# Nanobody substitutions against a Tenacibaculum HTH crp-type domain-containing protein

The target is an HTH crp-type domain-containing protein from unclassified Tenacibaculum.

Target sequence: MDKRLFEYLKLYTQKKNTNVIKLSHNELSKEIGTTREVISKILKQFELSGIVKLQFKQIELCKTDAYLE

Starting nanobody, numbered sequentially: QVQLQESGGGLVQPGGSLRLSCAASGFTLSNYIVGWFRQAPGKEREFVAASWVSKGLTNYADSVKGRFTISTDNAKNTVYLQMNSLNSGDTAVYYCAAVDDGEYSDDDEEGMKYWGQGTQVTVSS

A model of the two together, with the target as the first chain:
């Protein structure tokens, strides 16, 4: 699940030519095929690892070449 | 047992000010997102302001930006909402709410886990 979310965020930033994702956690859960709670937990894990920064209503992808095992 | 208790509501004249307090018990605010919401009669509850305490970030609804200020006192485990330049559109029951910042979702009301009982603010016309 973590890898699937990371690849989705990476593709989003490439297609939109931006490092800022303005998709809701609920929208991401629908795209990935999981619950909002799971998305929120994974995004927190990404933040602790320095992959993203979380702000109100915003996700910033900080490492585009990172991969979680 | 996480509890939130609002206080400081009351009757105020248009153009006046009030400060609401939200005292927290059962958790430490420094690891939480704390927000204020309000519900006017016949309307749905709406977002007012939030503080992401650990990050020092704040967010405000457009209708209150510039008039309301959210702040925290970690020593007292209390969040405040300073409301200035009040008008009749601010009449509502005001609620504080909180969620662990590790459980943050970008869904304002539905992302909150703990709710206070509410305090009435009435701006006389």
């Amino acid at each position: 699940m973590d890898k699937r979310l990371f690849e989705y965020l990476k593709l989003y930033t490439q297609k939109k030519n931006t490092n800022v994702i303005k998709l809701s956690h609920n929208e991401l859960s629908k795209e990935i095929g999981t619950t909002r709670e799971v998305i929120s937990k994974i995004l927190k894990q990404f933040e602790l690892s320095g992959i993203v920064k979380l702000q109100f209503k915003q996700i910033e992808l900080c490492k585009t070449d990172a991969y979680l095992e | 047992q996480v509890q939130l208790q609002e206080s400081g509501g009351g009757l105020v004249q248009p153009g006046g000010s009030l400060r609401l307090s939200c005292a927290a018990s059962g958790f430490t605010l420094s690891n939480y997102i704390v927000g204020w919401f309000r519900q006017a009669p016949g309307k749905e509850r709406e977002f007012v302001a939030a503080s992401w305490v650990s990050k020092g970030l704040t967010n405000y609804a457009d209708s209150v930006k510039g008039r309301f200020t959210i702040s925290t006192d970690n020593a007292k485990n209390t969040v405040y909402l300073q409301m200035n330049s009040l008008n009749s559109g601010d009449t509502a029951v005001y609620y504080c709410a909180a969620v662990d910042d590790g459980e943050y979702s970008d869904d304002d009301e539905e992302g909150m886990k703990y709710w206070g009982q509410g305090t009435q603010v009435t701006v006389s016309s």

All structures here are predicted, and every binding outcome is computed from them rather than measured.

## K55N, L57I, N59H, D106F

Problem: Is predicted binding lower or higher after K55N, L57I, N59H and D106F?

Solution: Much lower. In the parent, the best design so far, CDR2 residue K55 forms a salt bridge with target E47, while L57 and N59 rest against target F56. D106 in CDR3 hydrogen-bonds to the target's H25 backbone. The candidate has no reliable pose, and no single substitution can be blamed.

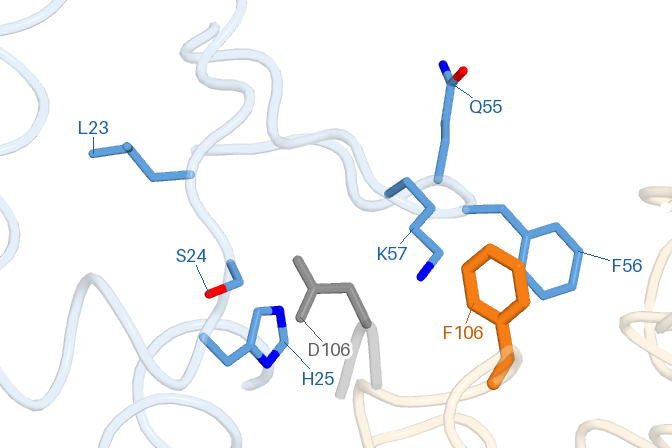
D106F overlaid on the parent's pose near target S24, H25 and K57, with the old side chain gray, the new one orange and target residues blue. In every panel, a dashed line is a polar contact in that particular model; the discussion ignores those that don't recur across predictions.

## D108K

Problem: How does D108K affect the computed favourability of binding?

Solution: It goes down. This CDR3 aspartate pairs with target K57. Lysine cannot keep that salt bridge, which probably explains the loss, though its own placement is uncertain.

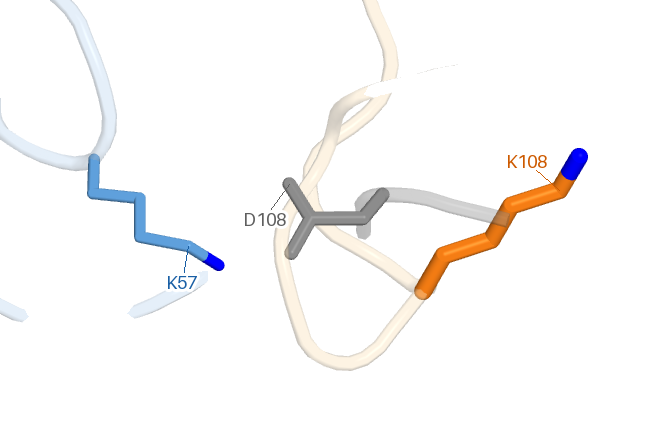
D108K beside target K57.

## K55F

Problem: What is the impact of K55F on modelled binding strength?

Solution: It decreases sharply. Phenylalanine's side chain can supply neither the charge that meets target E47 nor the hydrogen bond to the target's L54 backbone. No dependable pose remains, suggesting that K55 anchors CDR2.

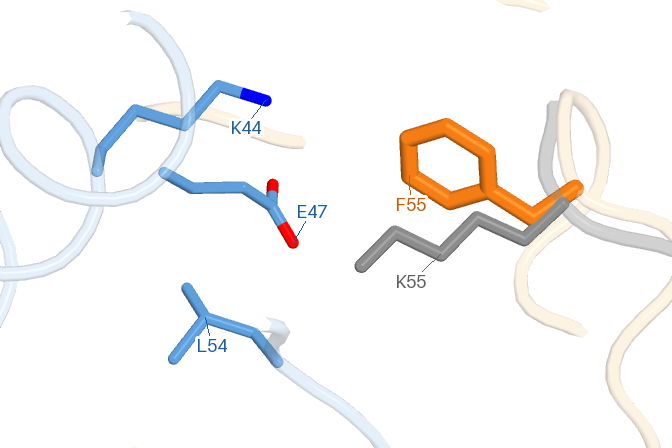
K55F overlaid on the parent's pose near target K44, E47 and L54.

## S51D, G102D, Y104F, S105T

Problem: What is the expected effect of S51D, G102D, Y104F and S105T?

Solution: They are expected to diminish binding greatly. The parent's Y104 hydrogen-bonds to the target's K57 backbone, and S105 to target R36. Removing the tyrosine hydroxyl, branching the serine or adding acids at the interface's edge could each hurt, but the new contacts are unknown.

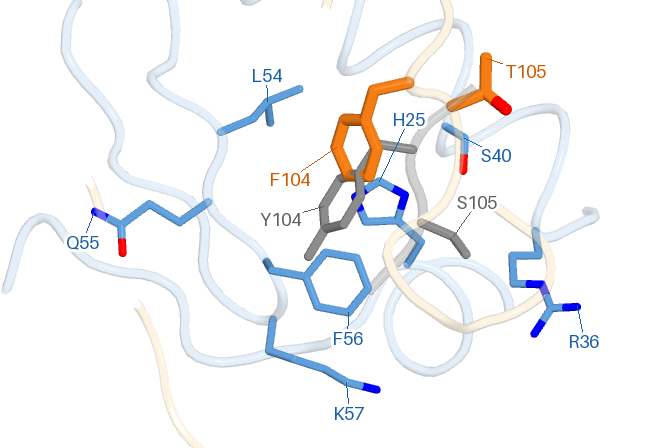
Y104F and S105T near target H25, R36, S40, F56 and K57.

## N59L

Problem: What does N59L do to predicted affinity?

Solution: It lowers it. N59 in CDR2 lies against target F56. Leucine might seem a natural partner for that ring, yet the candidate has no clear pose. The contacts do not explain why.

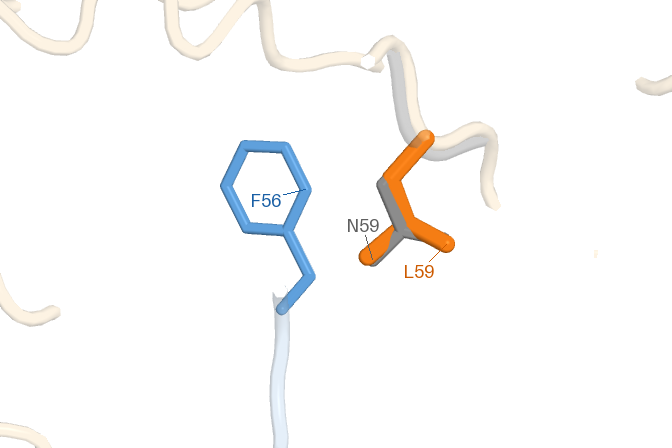
N59L overlaid on the parent's pose beside target F56.

## D106V

Problem: Is modelled binding lower or higher after D106V?

Solution: Lower. D106 sits against target S24, H25 and K57. Valine's placement is uncertain, but its side chain cannot accept the hydrogen bond from the H25 backbone. The earlier phenylalanine shares that likely handicap.

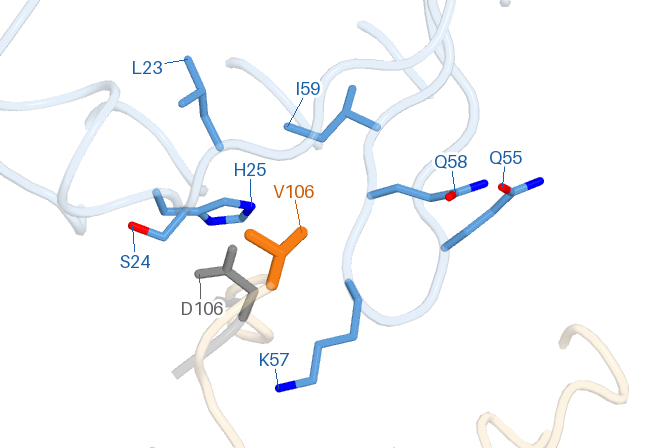
D106V near target S24, H25 and K57.

## D108S

Problem: How does D108S affect the predicted favourability of binding?

Solution: It goes down. Serine is polar but cannot form the salt bridge to target K57. Since neutral and positive replacements both lose ground, the negative charge probably matters.

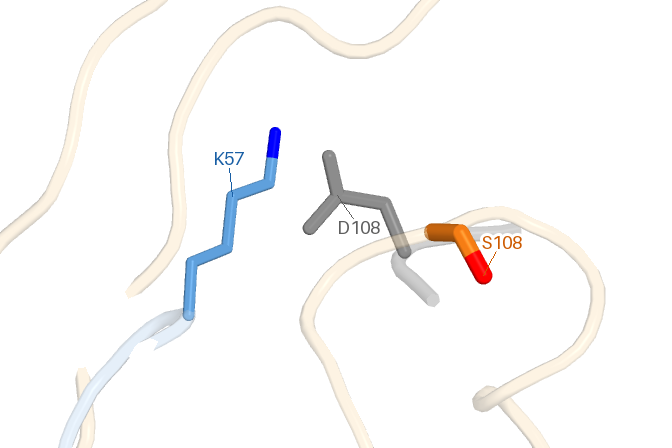
D108S beside target K57.

## L29V, I33L, E103Y, K113D

Problem: What impact do L29V, I33L, E103Y and K113D have on computed binding strength?

Solution: It decreases steeply. I33 in CDR1 touches target F56, and K113 in CDR3 pairs with target E37, whereas L29 and E103 make little or no contact. Reshaping position 33 and reversing the charge at 113 are plausible causes, with no trustworthy pose to check them.

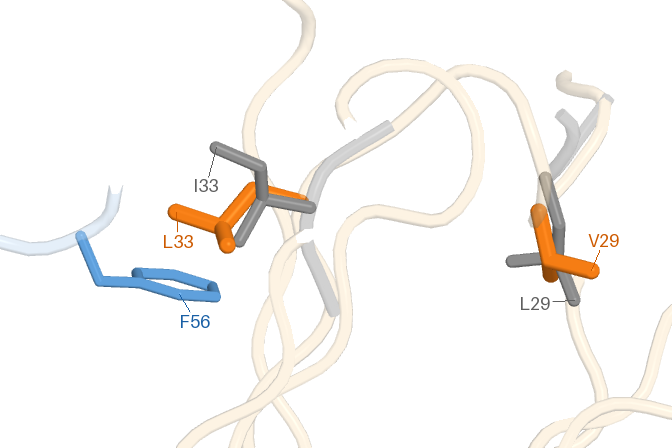
I33L and L29V overlaid on the parent's pose, with target F56.

## G102L

Problem: What effect is expected from G102L?

Solution: It is expected to enhance binding, and this candidate becomes the parent. G102 in CDR3 only grazes target S40 and K44, and leucine makes no lasting contact. Instead, the pose shifts. Binder F37 and F47 meet target F56, binder L57 trades F56 for target K53, and binder W52 leaves target L54 and F56. Replacing flexible glycine may act indirectly, by restricting the loop's shape.

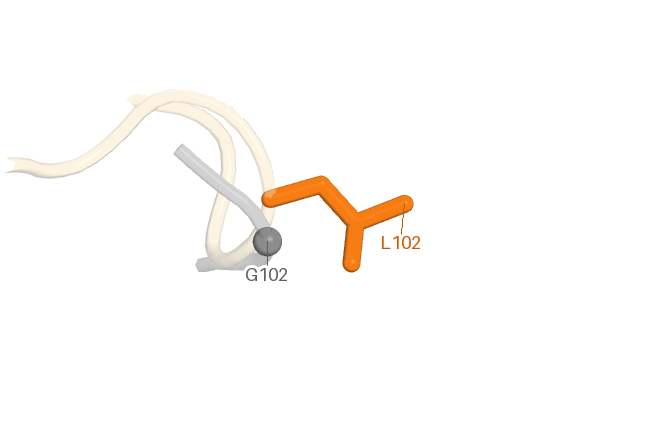
G102L with the old binder overlaid on the new pose and no target residue close enough to draw.

## L57I, N59Y, D108E, E110G

Problem: What do L57I, N59Y, D108E and E110G do to predicted affinity?

Solution: They lower it greatly. In this parent, L57 touches target K53 and Q55, N59 hydrogen-bonds to the target's F56 backbone, and the D108 backbone bonds to target K57. Bulky tyrosine may disrupt this fit, although the pose is unresolved and no substitution is isolated.

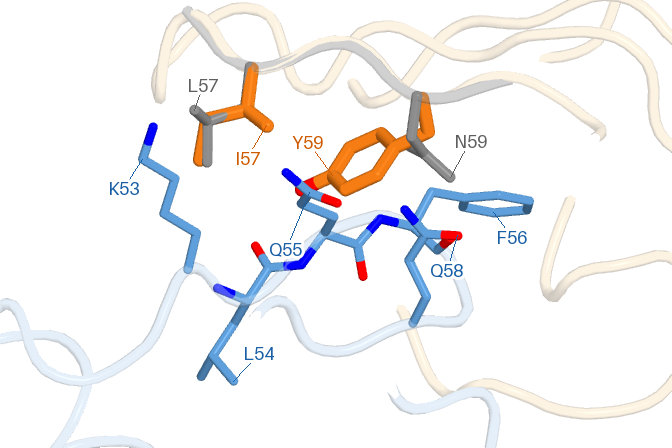
N59Y and L57I overlaid on the parent's pose near target K53, Q55, F56 and Q58.

## T58P, N59H, D107R, E110G

Problem: Is computed binding lower or higher after T58P, N59H, D107R and E110G?

Solution: Far lower. D107 in CDR3 hydrogen-bonds to target S24 and pairs with target R36, which arginine could repel. Proline might also distort CDR2. Without a settled pose, both explanations remain tentative.

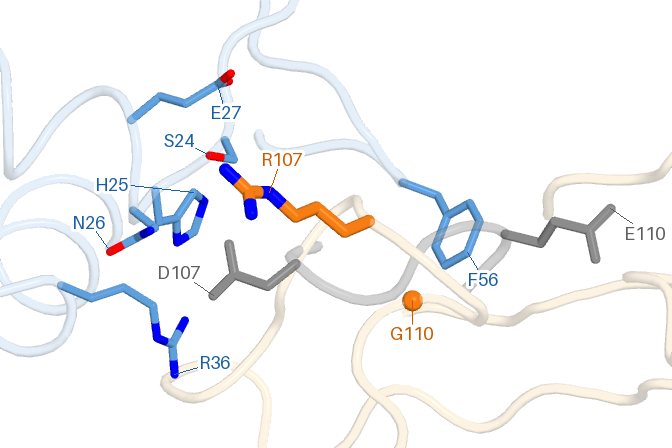
D107R and E110G near target S24, R36 and F56.

## L29V, N31T, V53I, D107V

Problem: How do L29V, N31T, V53I and D107V affect the modelled favourability of binding?

Solution: It goes up, and all four carry forward. Position 107 exchanges its polar contacts with target S24 and R36 for hydrophobic contact with target F56. The pose shifts again: binder W52 regains target L54 and F56, binder L57 returns from target K53 to F56, and binder F37 and F47 disengage. Only V107 of the four steadily touches the target, but the others may contribute indirectly.

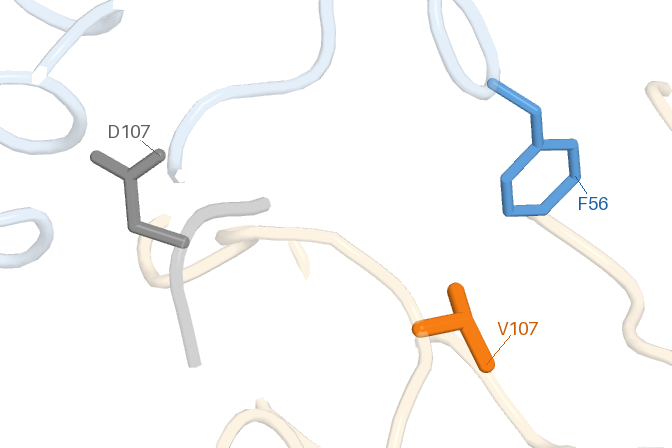
D107V beside target F56, with the old binder overlaid on the new pose.

## S105D, V107F, G111S

Problem: What is the impact of S105D, V107F and G111S on predicted binding strength?

Solution: It decreases sharply. In the parent's CDR3, S105 hydrogen-bonds to target R36 and S40, V107 meets target F56, and G111 brushes target R36. Larger side chains may crowd these sites, though the candidate cannot be placed reliably.

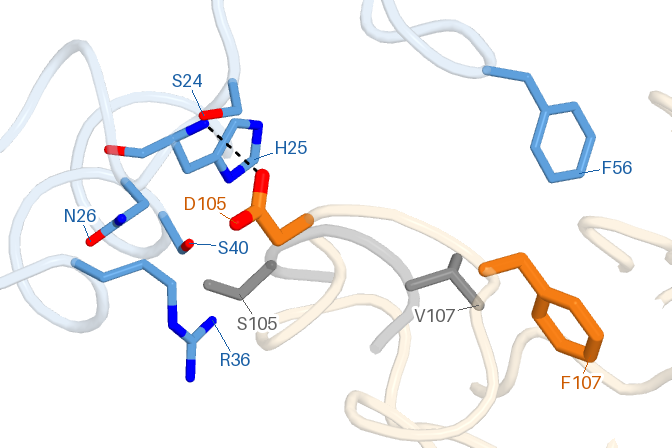
S105D and V107F near target R36, S40 and F56.

## D100P, L102F, E103Y

Problem: What is the expected effect of D100P, L102F and E103Y?

Solution: They are expected to enhance binding, and the candidate becomes the parent. L102 by now touches target K44, and phenylalanine keeps that contact. Positions 100 and 103 have no steady target contact before or after. An aromatic ring may suit the lysine better, and proline may stiffen CDR3, but the gain belongs to the three together.

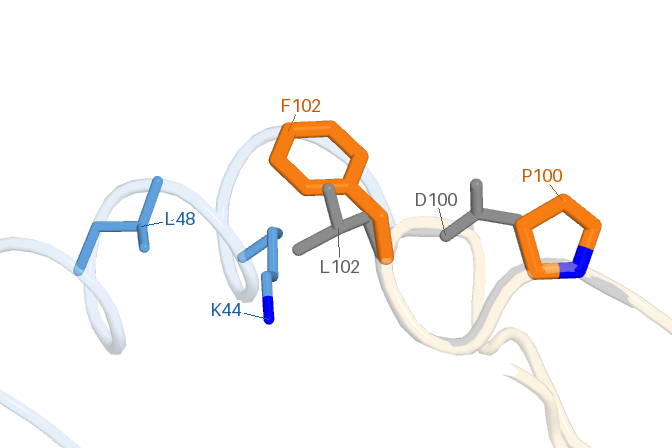
L102F and D100P, with target K44 and L48.

## I33P, Y104E, D106M, D108W

Problem: What do I33P, Y104E, D106M and D108W do to computed affinity?

Solution: They lower it drastically. The parent's I33 and Y104 lie against target F56, while D106 and D108 now both form salt bridges with target R36. Removing an aromatic ring and both acids probably undermines the two patches at once, and no convincing pose emerges.

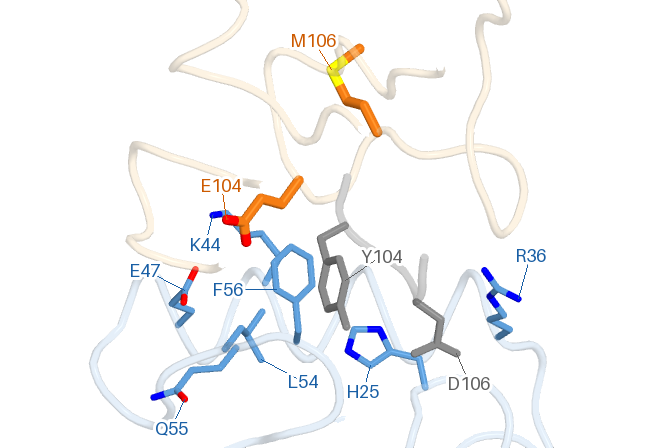
D106M and Y104E overlaid on the parent's pose near target H25, R36 and F56.

## D101E, S105G, D108N

Problem: Is predicted binding lower or higher after D101E, S105G and D108N?

Solution: Much lower, so the parent stays. D101 has no stable target contact, but glycine removes the hydroxyl that bonds to target R36 and S40, and asparagine removes a charge paired with R36. The new pose is uncertain, but a weakened polar network is a likely cause.

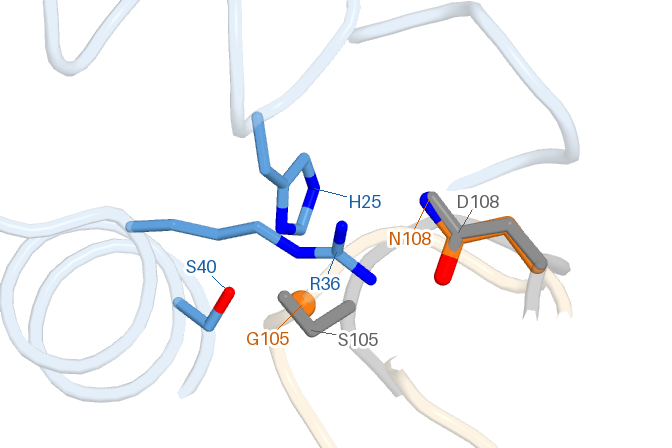
S105G and D108N overlaid on the parent's pose near target H25, R36 and S40.

## What this target wants from a binder

The best design carries L29V, N31T, V53I, D100P, G102F (by way of leucine), E103Y and D107V. It has a confidently modelled interface and is predicted to bind far better than the start.

Final sequence: QVQLQESGGGLVQPGGSLRLSCAASGFTVSTYIVGWFRQAPGKEREFVAASWISKGLTNYADSVKGRFTISTDNAKNTVYLQMNSLNSGDTAVYYCAAVPDFYYSDVDEEGMKYWGQGTQVTVSS

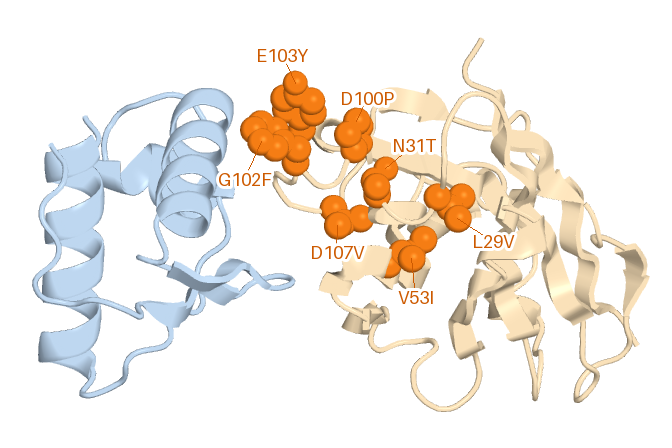
The final complex, with the target pale blue, the binder pale orange and side chains that differ from the start as orange spheres.

The predictions favor surrounding target F56 with binder I33, A50, W52, L57, N59, Y104 and V107. These are mostly hydrophobic or aromatic, although asparagine outperforms leucine at 59.

Around that core, they favor matched charges and hydrogen bonds: lysine at 55 for target E47 and the L54 backbone, acids at 106, 108 and 110 for target R36, and a small hydroxyl-bearing side chain at 105 for target R36 and S40. Position 102 does well with a large hydrophobic residue, ending as phenylalanine against target K44.

They disfavor removing the charges at 55, 106 or 108, and changing several established contacts at once. Combined substitutions need cautious reading, however: L29V and E103Y each appear in both a losing and a winning candidate.